The target is a DUF3024 domain-containing protein from Flexivirga.

Target sequence: MVWRRKIPETDVARLQRWCDSKVPPGARHEVRIEYHIRGAFVTLCESRPHWSGDGGWTHRKFFQLRYYEDERQWGLYYYKPYTDRWGRYARGGVHSGSMVQMLEEVDFNSGRIFSDRF

Starting nanobody, numbered sequentially along the chain: QLQLVETGGGLVKPGGSLRLSCVVSGFNVRYAIMAWVRQAPGKELEWVSSINGLLSFTDYEDSVKGRFTISTDNAKNTLYLQMSSLKPEDTAVYYCARAPGFDGYNIGGLDHWGQGTQVTVSS

Structure prediction before any mutation:
């Protein structure tokens, strides 16, 4: 059983559509964009088959969304693989907003901040 | 069956430019991690550049940054390496290769290779 905070179901649906838009059904055996919800935290991973061909998958943390219930807004975080930590995204004055706004920032990938050691 | 075929190598003077192409069949470069690797005469294999085709992320070996550009044409299923400001030390056989995982800069992790194309930079 996984305990989680309530986040808007419509935002989860938007996130699912965004993930699906990255990888058509015919390519899902080669690569996937997946998410995991824990409370108000949503972690996005890029997933690829394990190099050994053993049927397993490897996962690369990509970005994380954190829901601020009082403000009804999302914050965006980028992964720092060298320290295994999250940094707060705040480029161009964008530091919180709607799910759509956060996903647009990831798509734009300003300064390639989401691609460090891809 | 996977196939990678490099073209575009040749002889060029220092300061010149070349564009290498790698035509791929059997998989889609759009969803792959692809690399360029080179081997100069008498030297070990050296990673040059990689691209994550899905997210358009790129990385380069330090000595080629600002001079080389990796890219794909998804419609032609083709990987490119645009080389500019070429130096004699860029002389090598250039290979394209696929990384099945996230270690596109790790030569030992590359699972499919082309046969290579010769680049010679000399006066």
């Amino acid at each position: 059983m996984v305990w989680r905070r309530k986040i808007p179901e419509t935002d989860v649906a938007r996130l699912q559509r965004w993930c699906d838009s990255k990888v058509p059904p015919g390519a899902r055996h080669e690569v996937r964009i997946e998410y995991h919800i824990r409370g108000a935290f949503v972690t996005l991973c890029e997933s690829r088959p394990h190099w050994s061909g053993d049927g397993g998958w490897t996962h690369r943390k990509f970005f994380q969304l954190r829901y601020y219930e009082d403000e009804r807004q999302w914050g965006l975080y980028y992964y720092k693989p060298y320290t295994d930590r999250w940094g707060r995204y705040a480029r161009g004055g964008v530091h919180s907003g709607s799910m759509v706004q956060m996903l647009e920032e990831v798509d734009f990938n300003s300064g390639r901040i989401f691609s460090d050691r891809f | 069956q996977l196939q990678l075929v490099e073209t575009g190598g040749g002889l060029v003077k220092p300061g010149g430019s070349l564009r290498l192409s790698c035509v791929v069949s059997g998989f889609n470069v759009r969803y792959a991690i692809m690399a360029w690797v080179r081997q100069a005469p008498g030297k070990e294999l050296e990673w040059v550049s990689s691209i994550n085709g899905l997210l358009s992320f790129t990385d380069y070996e330090d000595s080629v940054k600002g001079r080389f550009t990796i890219s794909t044409d998804n419609a032609k299923n083709t990987l490119y390496l645009q080389m500019s400001s070429l130096k004699p030390e860029d002389t090598a056989v250039y290979y394209c290769a696929r990384a099945p995982g996230f270690d596109g800069y790790n030569i030992g992790g590359l699972d499919h290779w082309g046969q290579g194309t010769q680049v010679t930079v000399s006066s």

All structures and binding changes described here are the predictions of a computational model, not experimental observations.

Round 1 combines L55->W/F102->G, in CDR2 and CDR3, and the pair is predicted to be harmless, ranking about level with the starting baseline. Binder L55 touches only target F62, whereas tryptophan also reaches W18, K22 and I33 and hydrogen-bonds to E46. Glycine, meanwhile, gives up the packing of binder F102 against target E46, S47, R48, T58 and R60. A gain at one site may be offsetting a loss at the other. Neither mutation is kept.

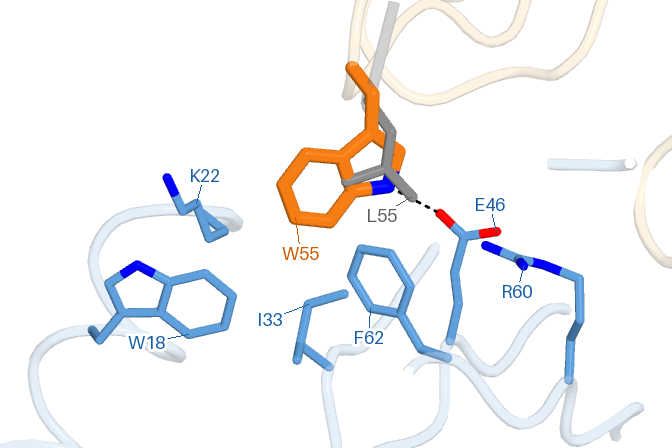
L55->W is shown near target W18, K22, I33, E46 and F62, with the old side chain in gray, the new one in orange and target residues in blue. The close-ups each come from a single predicted structure, whose polar contacts are dashed; some don't hold up in repeat predictions, and the text doesn't count them.

In round 2, the CDR3 mutation P100->R is favored by the calculation and enters the baseline. Both side chains rest against W51 in a target loop, while elsewhere binder I33 loses target F118 and binder L54 loses target V23. Arginine can lie favorably along an aromatic ring, but the contacts alone do not explain the gain.

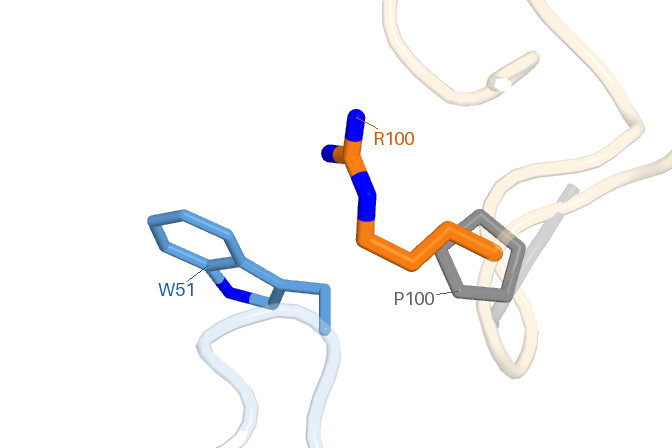
P100->R is shown beside target W51.

Round 3 tests G101->A in CDR3, which underperforms in silico and is dropped. Glycine and alanine both merely graze target R48 and P49, so the contacts offer no explanation. The loop may need a backbone shape that glycine adopts more easily.

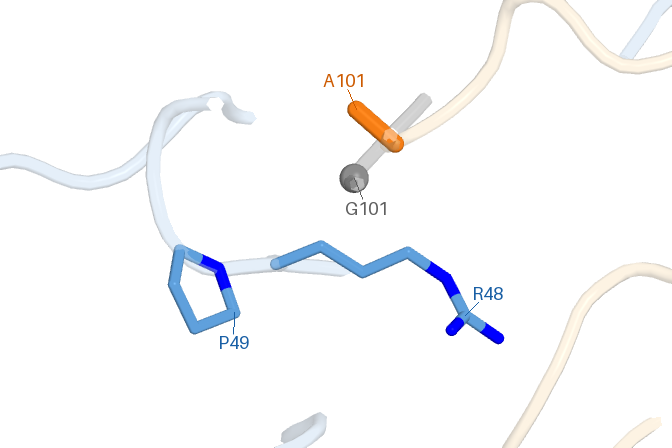
G101->A is shown with target R48 and P49.

Round 4 makes N52->Y in CDR2, which is predicted to be very harmful. Binder N52 hydrogen-bonds to E46 on a target strand, and with tyrosine the model cannot place the nanobody reliably. The ring is probably too large for a site that suits a short amide, and asparagine stays.

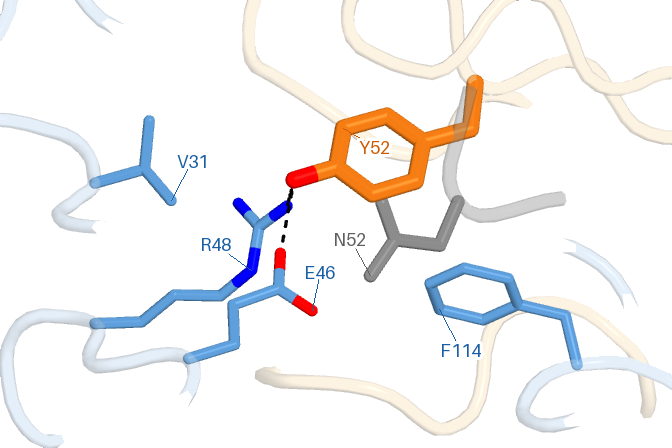
N52->Y is shown among target V31, E46, R48 and F114.

Round 5 turns to CDR1 with Y31->R, and the calculation strongly disfavors it. Binder Y31 lies against target P24, A27 and V31, while its backbone hydrogen-bonds to R48. The arginine variant has no dependable docked position, suggesting that this nonpolar patch suits a ring better than a flexible, charged chain. Tyrosine is retained.

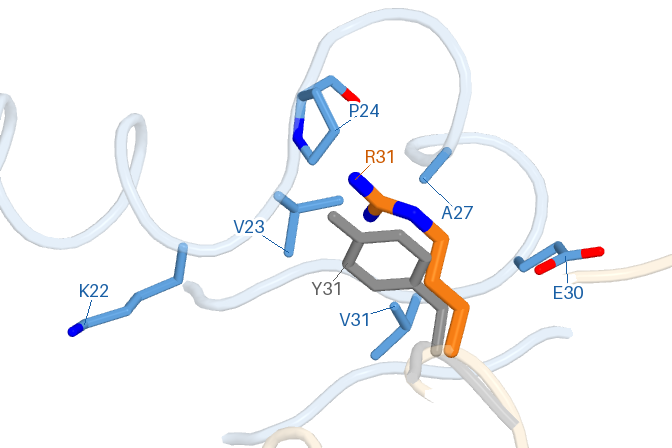
Y31->R is laid onto the baseline pose near target P24, A27, E30 and V31.

In round 6, N52->Y/R100->W underperforms badly in silico and is discarded. The mutations replace the binder's hydrogen-bond partner for target E46 and its contact with target W51, and the resulting pose is uncertain. Since N52->Y is very damaging alone, little can be concluded about tryptophan at position 100.

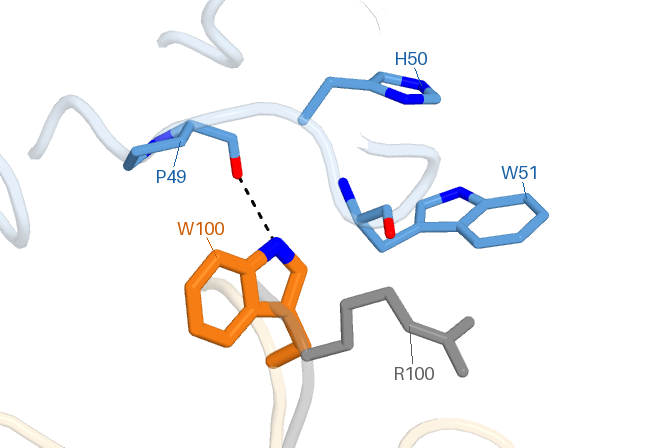
R100->W is shown with target P49, H50 and W51.

Round 7 pairs Y31->R/L54->V, which is predicted to be severely harmful. In the baseline, L54 of CDR2 touches target V31 and I33, extending the nonpolar patch under binder Y31. No trustworthy arrangement emerges for the variant, and it is set aside. The arginine could account for the whole loss, leaving the effect of valine unknown.

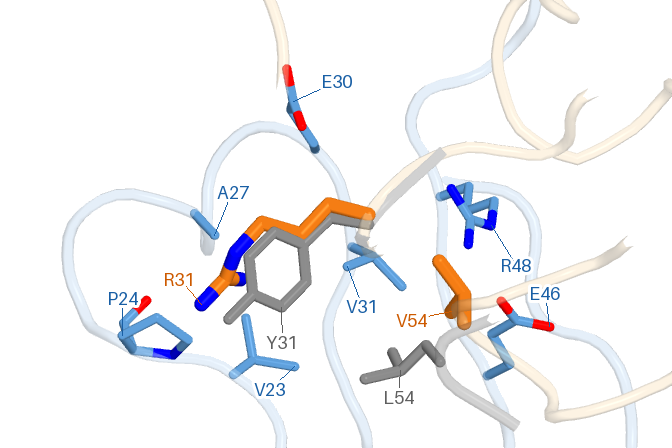
Y31->R/L54->V is superimposed on the baseline pose near target V23, P24, A27, V31 and R48.

Round 8 introduces I33->D in CDR1, which is heavily disfavored by the calculation. Binder I33 packs against target R48, but the aspartate variant cannot be placed with confidence. Although an acid might seem a natural partner for arginine, this position appears to prefer nonpolar packing. The baseline is unchanged.

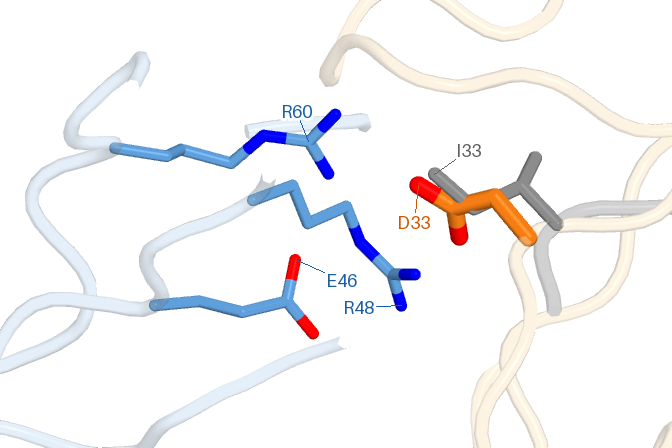
Binder I33->D is shown with target E46, R48 and R60.

In round 9, S56->G/G109->A outperforms the baseline in silico, and both mutations are carried forward. Neither original residue holds a lasting contact with the target. Now G56 in CDR2 brushes target R112 and S115, and A109 in CDR3 packs against target W51. The added methyl group suits an aromatic neighbor, and glycine may relax CDR2, but their contributions cannot be separated.

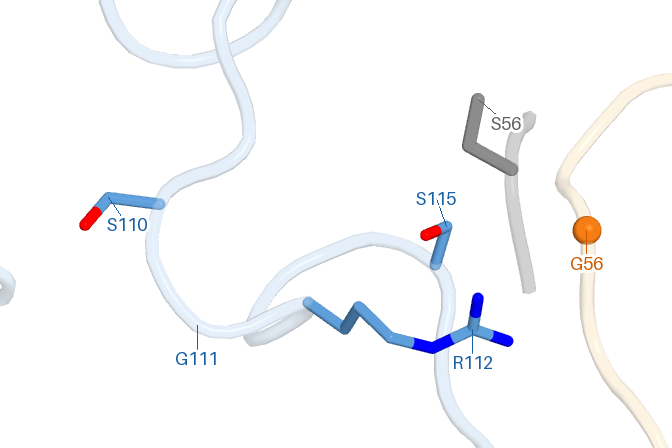
S56->G is shown near target S110, G111, R112 and S115.

Round 10 tries F57->H/F102->R, which is predicted to be harmful and is not kept. In CDR2, F57 lies against target F114, S115 and D116. Histidine keeps the latter two, meets target R60, and hydrogen-bonds to both R60 and the F114 backbone. Arginine at binder position 102 retains target T58 and R60 but loses E46, S47 and R48, and brings its positive charge close to R60. Repulsion and lost packing plausibly outweigh the new hydrogen bonds.

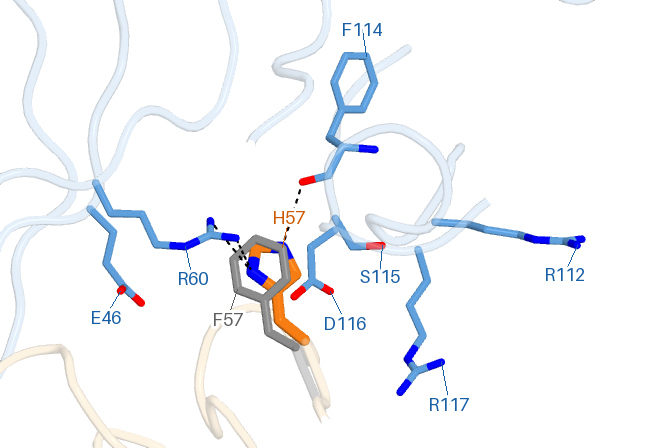
F57->H is shown with target R60, F114, S115 and D116.

With N52->L/D103->G, round 11 underperforms in silico. Leucine trades hydrogen bonds to target E46 and R48 for packing against R60 and F118, while glycine removes a CDR3 salt bridge to R60. Binder S50, L55 and F57 gain contacts with target F118, G111 and F62, respectively, but these apparently do not compensate. Either mutation could be responsible, and both are dropped.

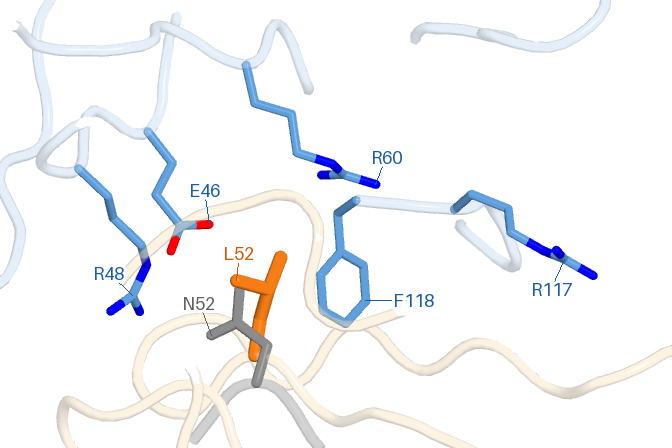
N52->L is shown among target E46, R48, R60 and F118.

Round 12 combines F57->H/G101->V, and the calculation disfavors it by a wide margin. Histidine hydrogen-bonds to the target F114 backbone and touches S115, but lacks phenylalanine's packing against F114 and D116. Valine presses against target W51, which glycine only skims. Lost packing and a strained CDR3 may both contribute, and the baseline stands.

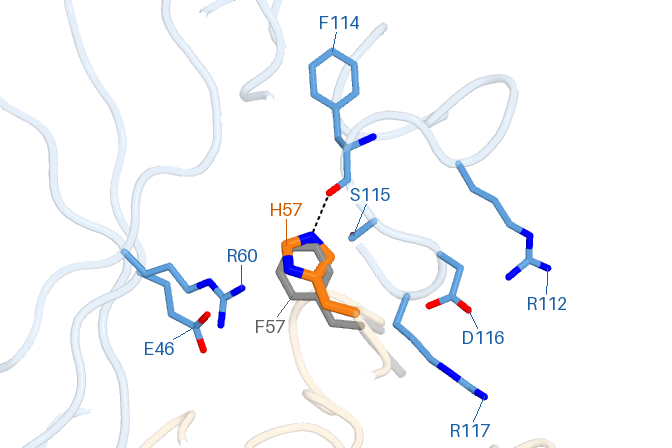
F57->H is shown beside target R112, F114, S115, D116 and R117.

In round 13, I33->E is predicted to be highly harmful and is rejected. Glutamate forms a salt bridge with target R60 in place of isoleucine's packing against R48. Taken with the aspartate result, this suggests that losing nonpolar contact and stripping water from a charge cost more here than an ion pair returns.

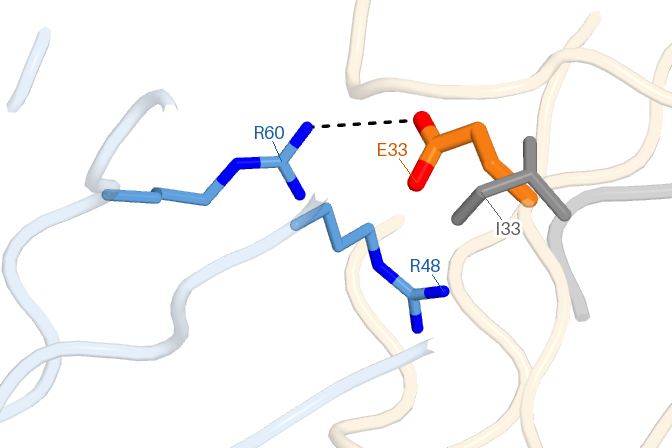
Binder I33->E is shown with target R48 and R60.

Round 14 makes A32->L/D103->F, which is predicted to be helpful and becomes the baseline. In CDR1, A32 scarcely reaches target R48, whereas leucine packs against target E30. Phenylalanine exchanges the salt bridge with target R60 for contact with F118, the target's terminal residue. Binder I33, S50 and N52 also gain contact with F118, although binder F102 loses target S47. Enclosing the hydrophobic F118 ring is a plausible source of the gain, but neither mutation is tested alone.

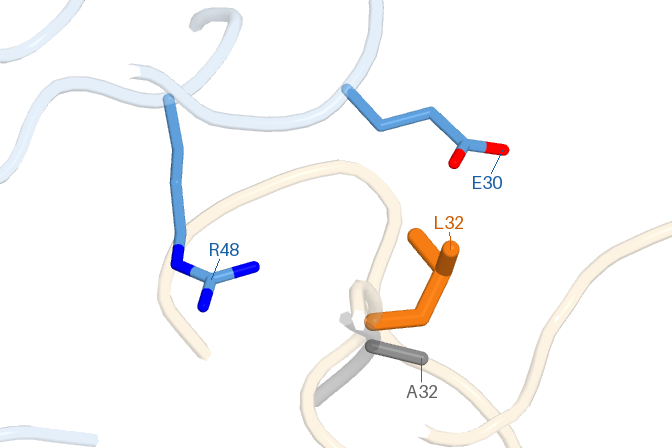
A32->L is shown with target E30 and R48.

Round 15 tests G101->Q, which the calculation disfavors, so glycine remains. Glutamine packs against target W51, replacing faint contacts with R48, P49 and W51. However, binder F57, D59 and R100 lose target G111, F118 and G53, respectively. As with alanine and perhaps valine, a side chain here seems to disturb the fit of the loop.

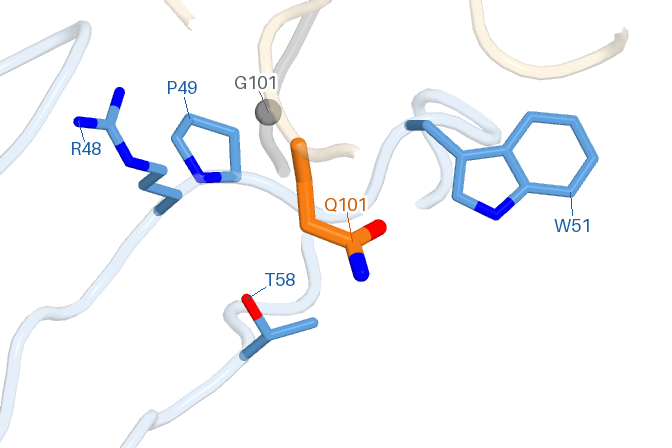
G101->Q is shown near target R48, P49, W51 and T58.

Round 16 applies Y31->R to the current baseline, where it underperforms severely in silico and is dropped. Tyrosine still covers target P24, A27 and V31, and with arginine the docking is again unreliable. The gains made elsewhere do not appear to make this contact dispensable.

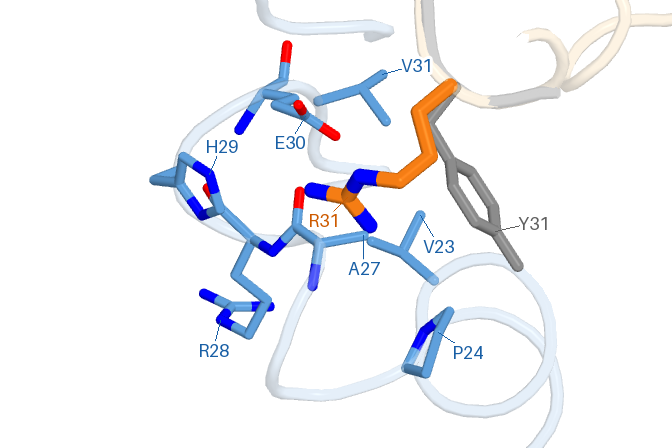
Y31->R is overlaid on the baseline pose beside target P24, A27, R28, E30 and V31.

In round 17, I33->V/F57->G is predicted to be harmful. The nanobody shifts, and valine touches target I113 instead of R48 and F118. Glycine makes a backbone hydrogen bond to target S110 but forfeits the ring's packing against S110, G111, F114, R117 and F118. Binder D59 swaps target F118 for a salt bridge with R117, binder L55 loses its hydrogen bond to S110, and binder R100 loses target G53. Removing the ring is the larger chemical change, though valine may share the cost. Neither is kept.

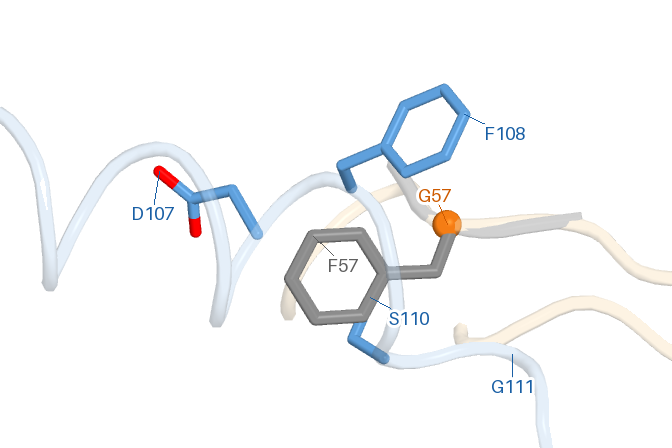
F57->G is shown with the old binder laid onto the new pose, near target D107, F108, S110 and G111.

Round 18 introduces F102->Y, which is predicted to be harmless but offers no clear advantage. Tyrosine preserves the packing against target E46, R48, T58, R60 and F118, and adds hydrogen bonds to the E46 side chain and backbone. These may only repay the cost of removing the hydroxyl from water. The baseline keeps phenylalanine.

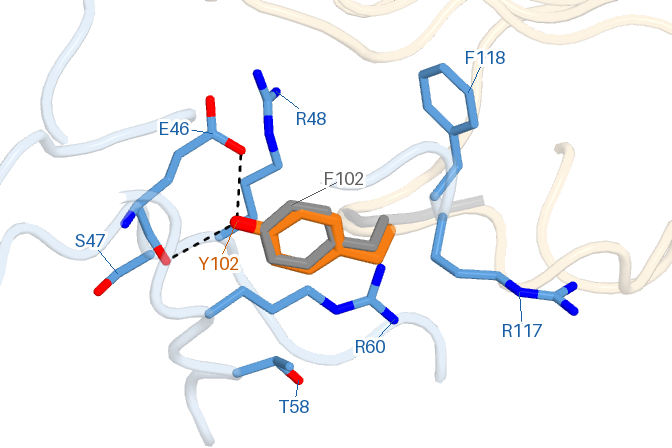
F102->Y is shown among target E46, R48, T58, R60 and F118.

The best design in the series is the round 14 variant, carrying A32->L/S56->G/P100->R/D103->F/G109->A. It far outperforms the starting nanobody in silico, and its interface is predicted with moderate confidence.

Final sequence: QLQLVETGGGLVKPGGSLRLSCVVSGFNVRYLIMAWVRQAPGKELEWVSSINGLLGFTDYEDSVKGRFTISTDNAKNTLYLQMSSLKPEDTAVYYCARARGFFGYNIGALDHWGQGTQVTVSS

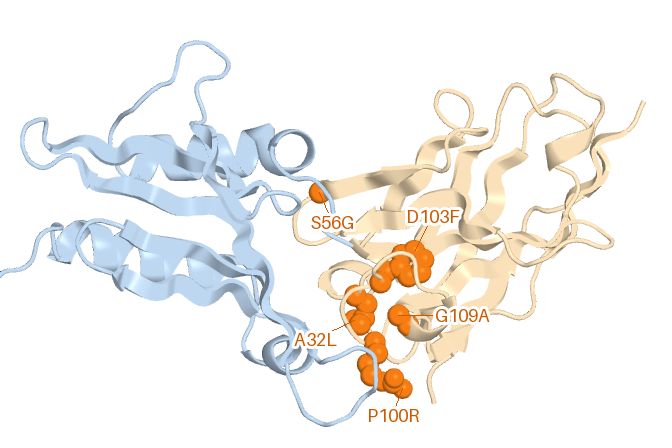
The whole final complex is shown with the target in pale blue, the binder in pale orange and the side chains that differ from the start as orange spheres.

For this target, the predictions favor broad nonpolar and aromatic packing around a small polar residue, binder N52, which hydrogen-bonds to target E46. On one side, aromatic Y31 and aliphatic L54 of the binder cover the patch around target P24, A27, V31 and I33, with binder L32 against target E30. Binder F57 spans the target's C-terminal segment and joins binder I33 and F103 around target F118. Position 102 accepts phenylalanine or tyrosine against the target strands, although losing that ring is tolerated when position 55 becomes tryptophan. At target W51, the model prefers arginine to proline at position 100, with a small A109 alongside. The support for G56 with A109, and for L32 with F103, applies only to the pairs.

The predictions argue against arginine at binder position 31, acids at 33, tyrosine at 52 and replacing glycine at 101. Less directly, paired mutations caution against leucine at 52, histidine or glycine at 57, and a positive charge at 102 beside target R60. In these variants, a new hydrogen bond or salt bridge does not improve predicted binding when it comes at the expense of existing packing.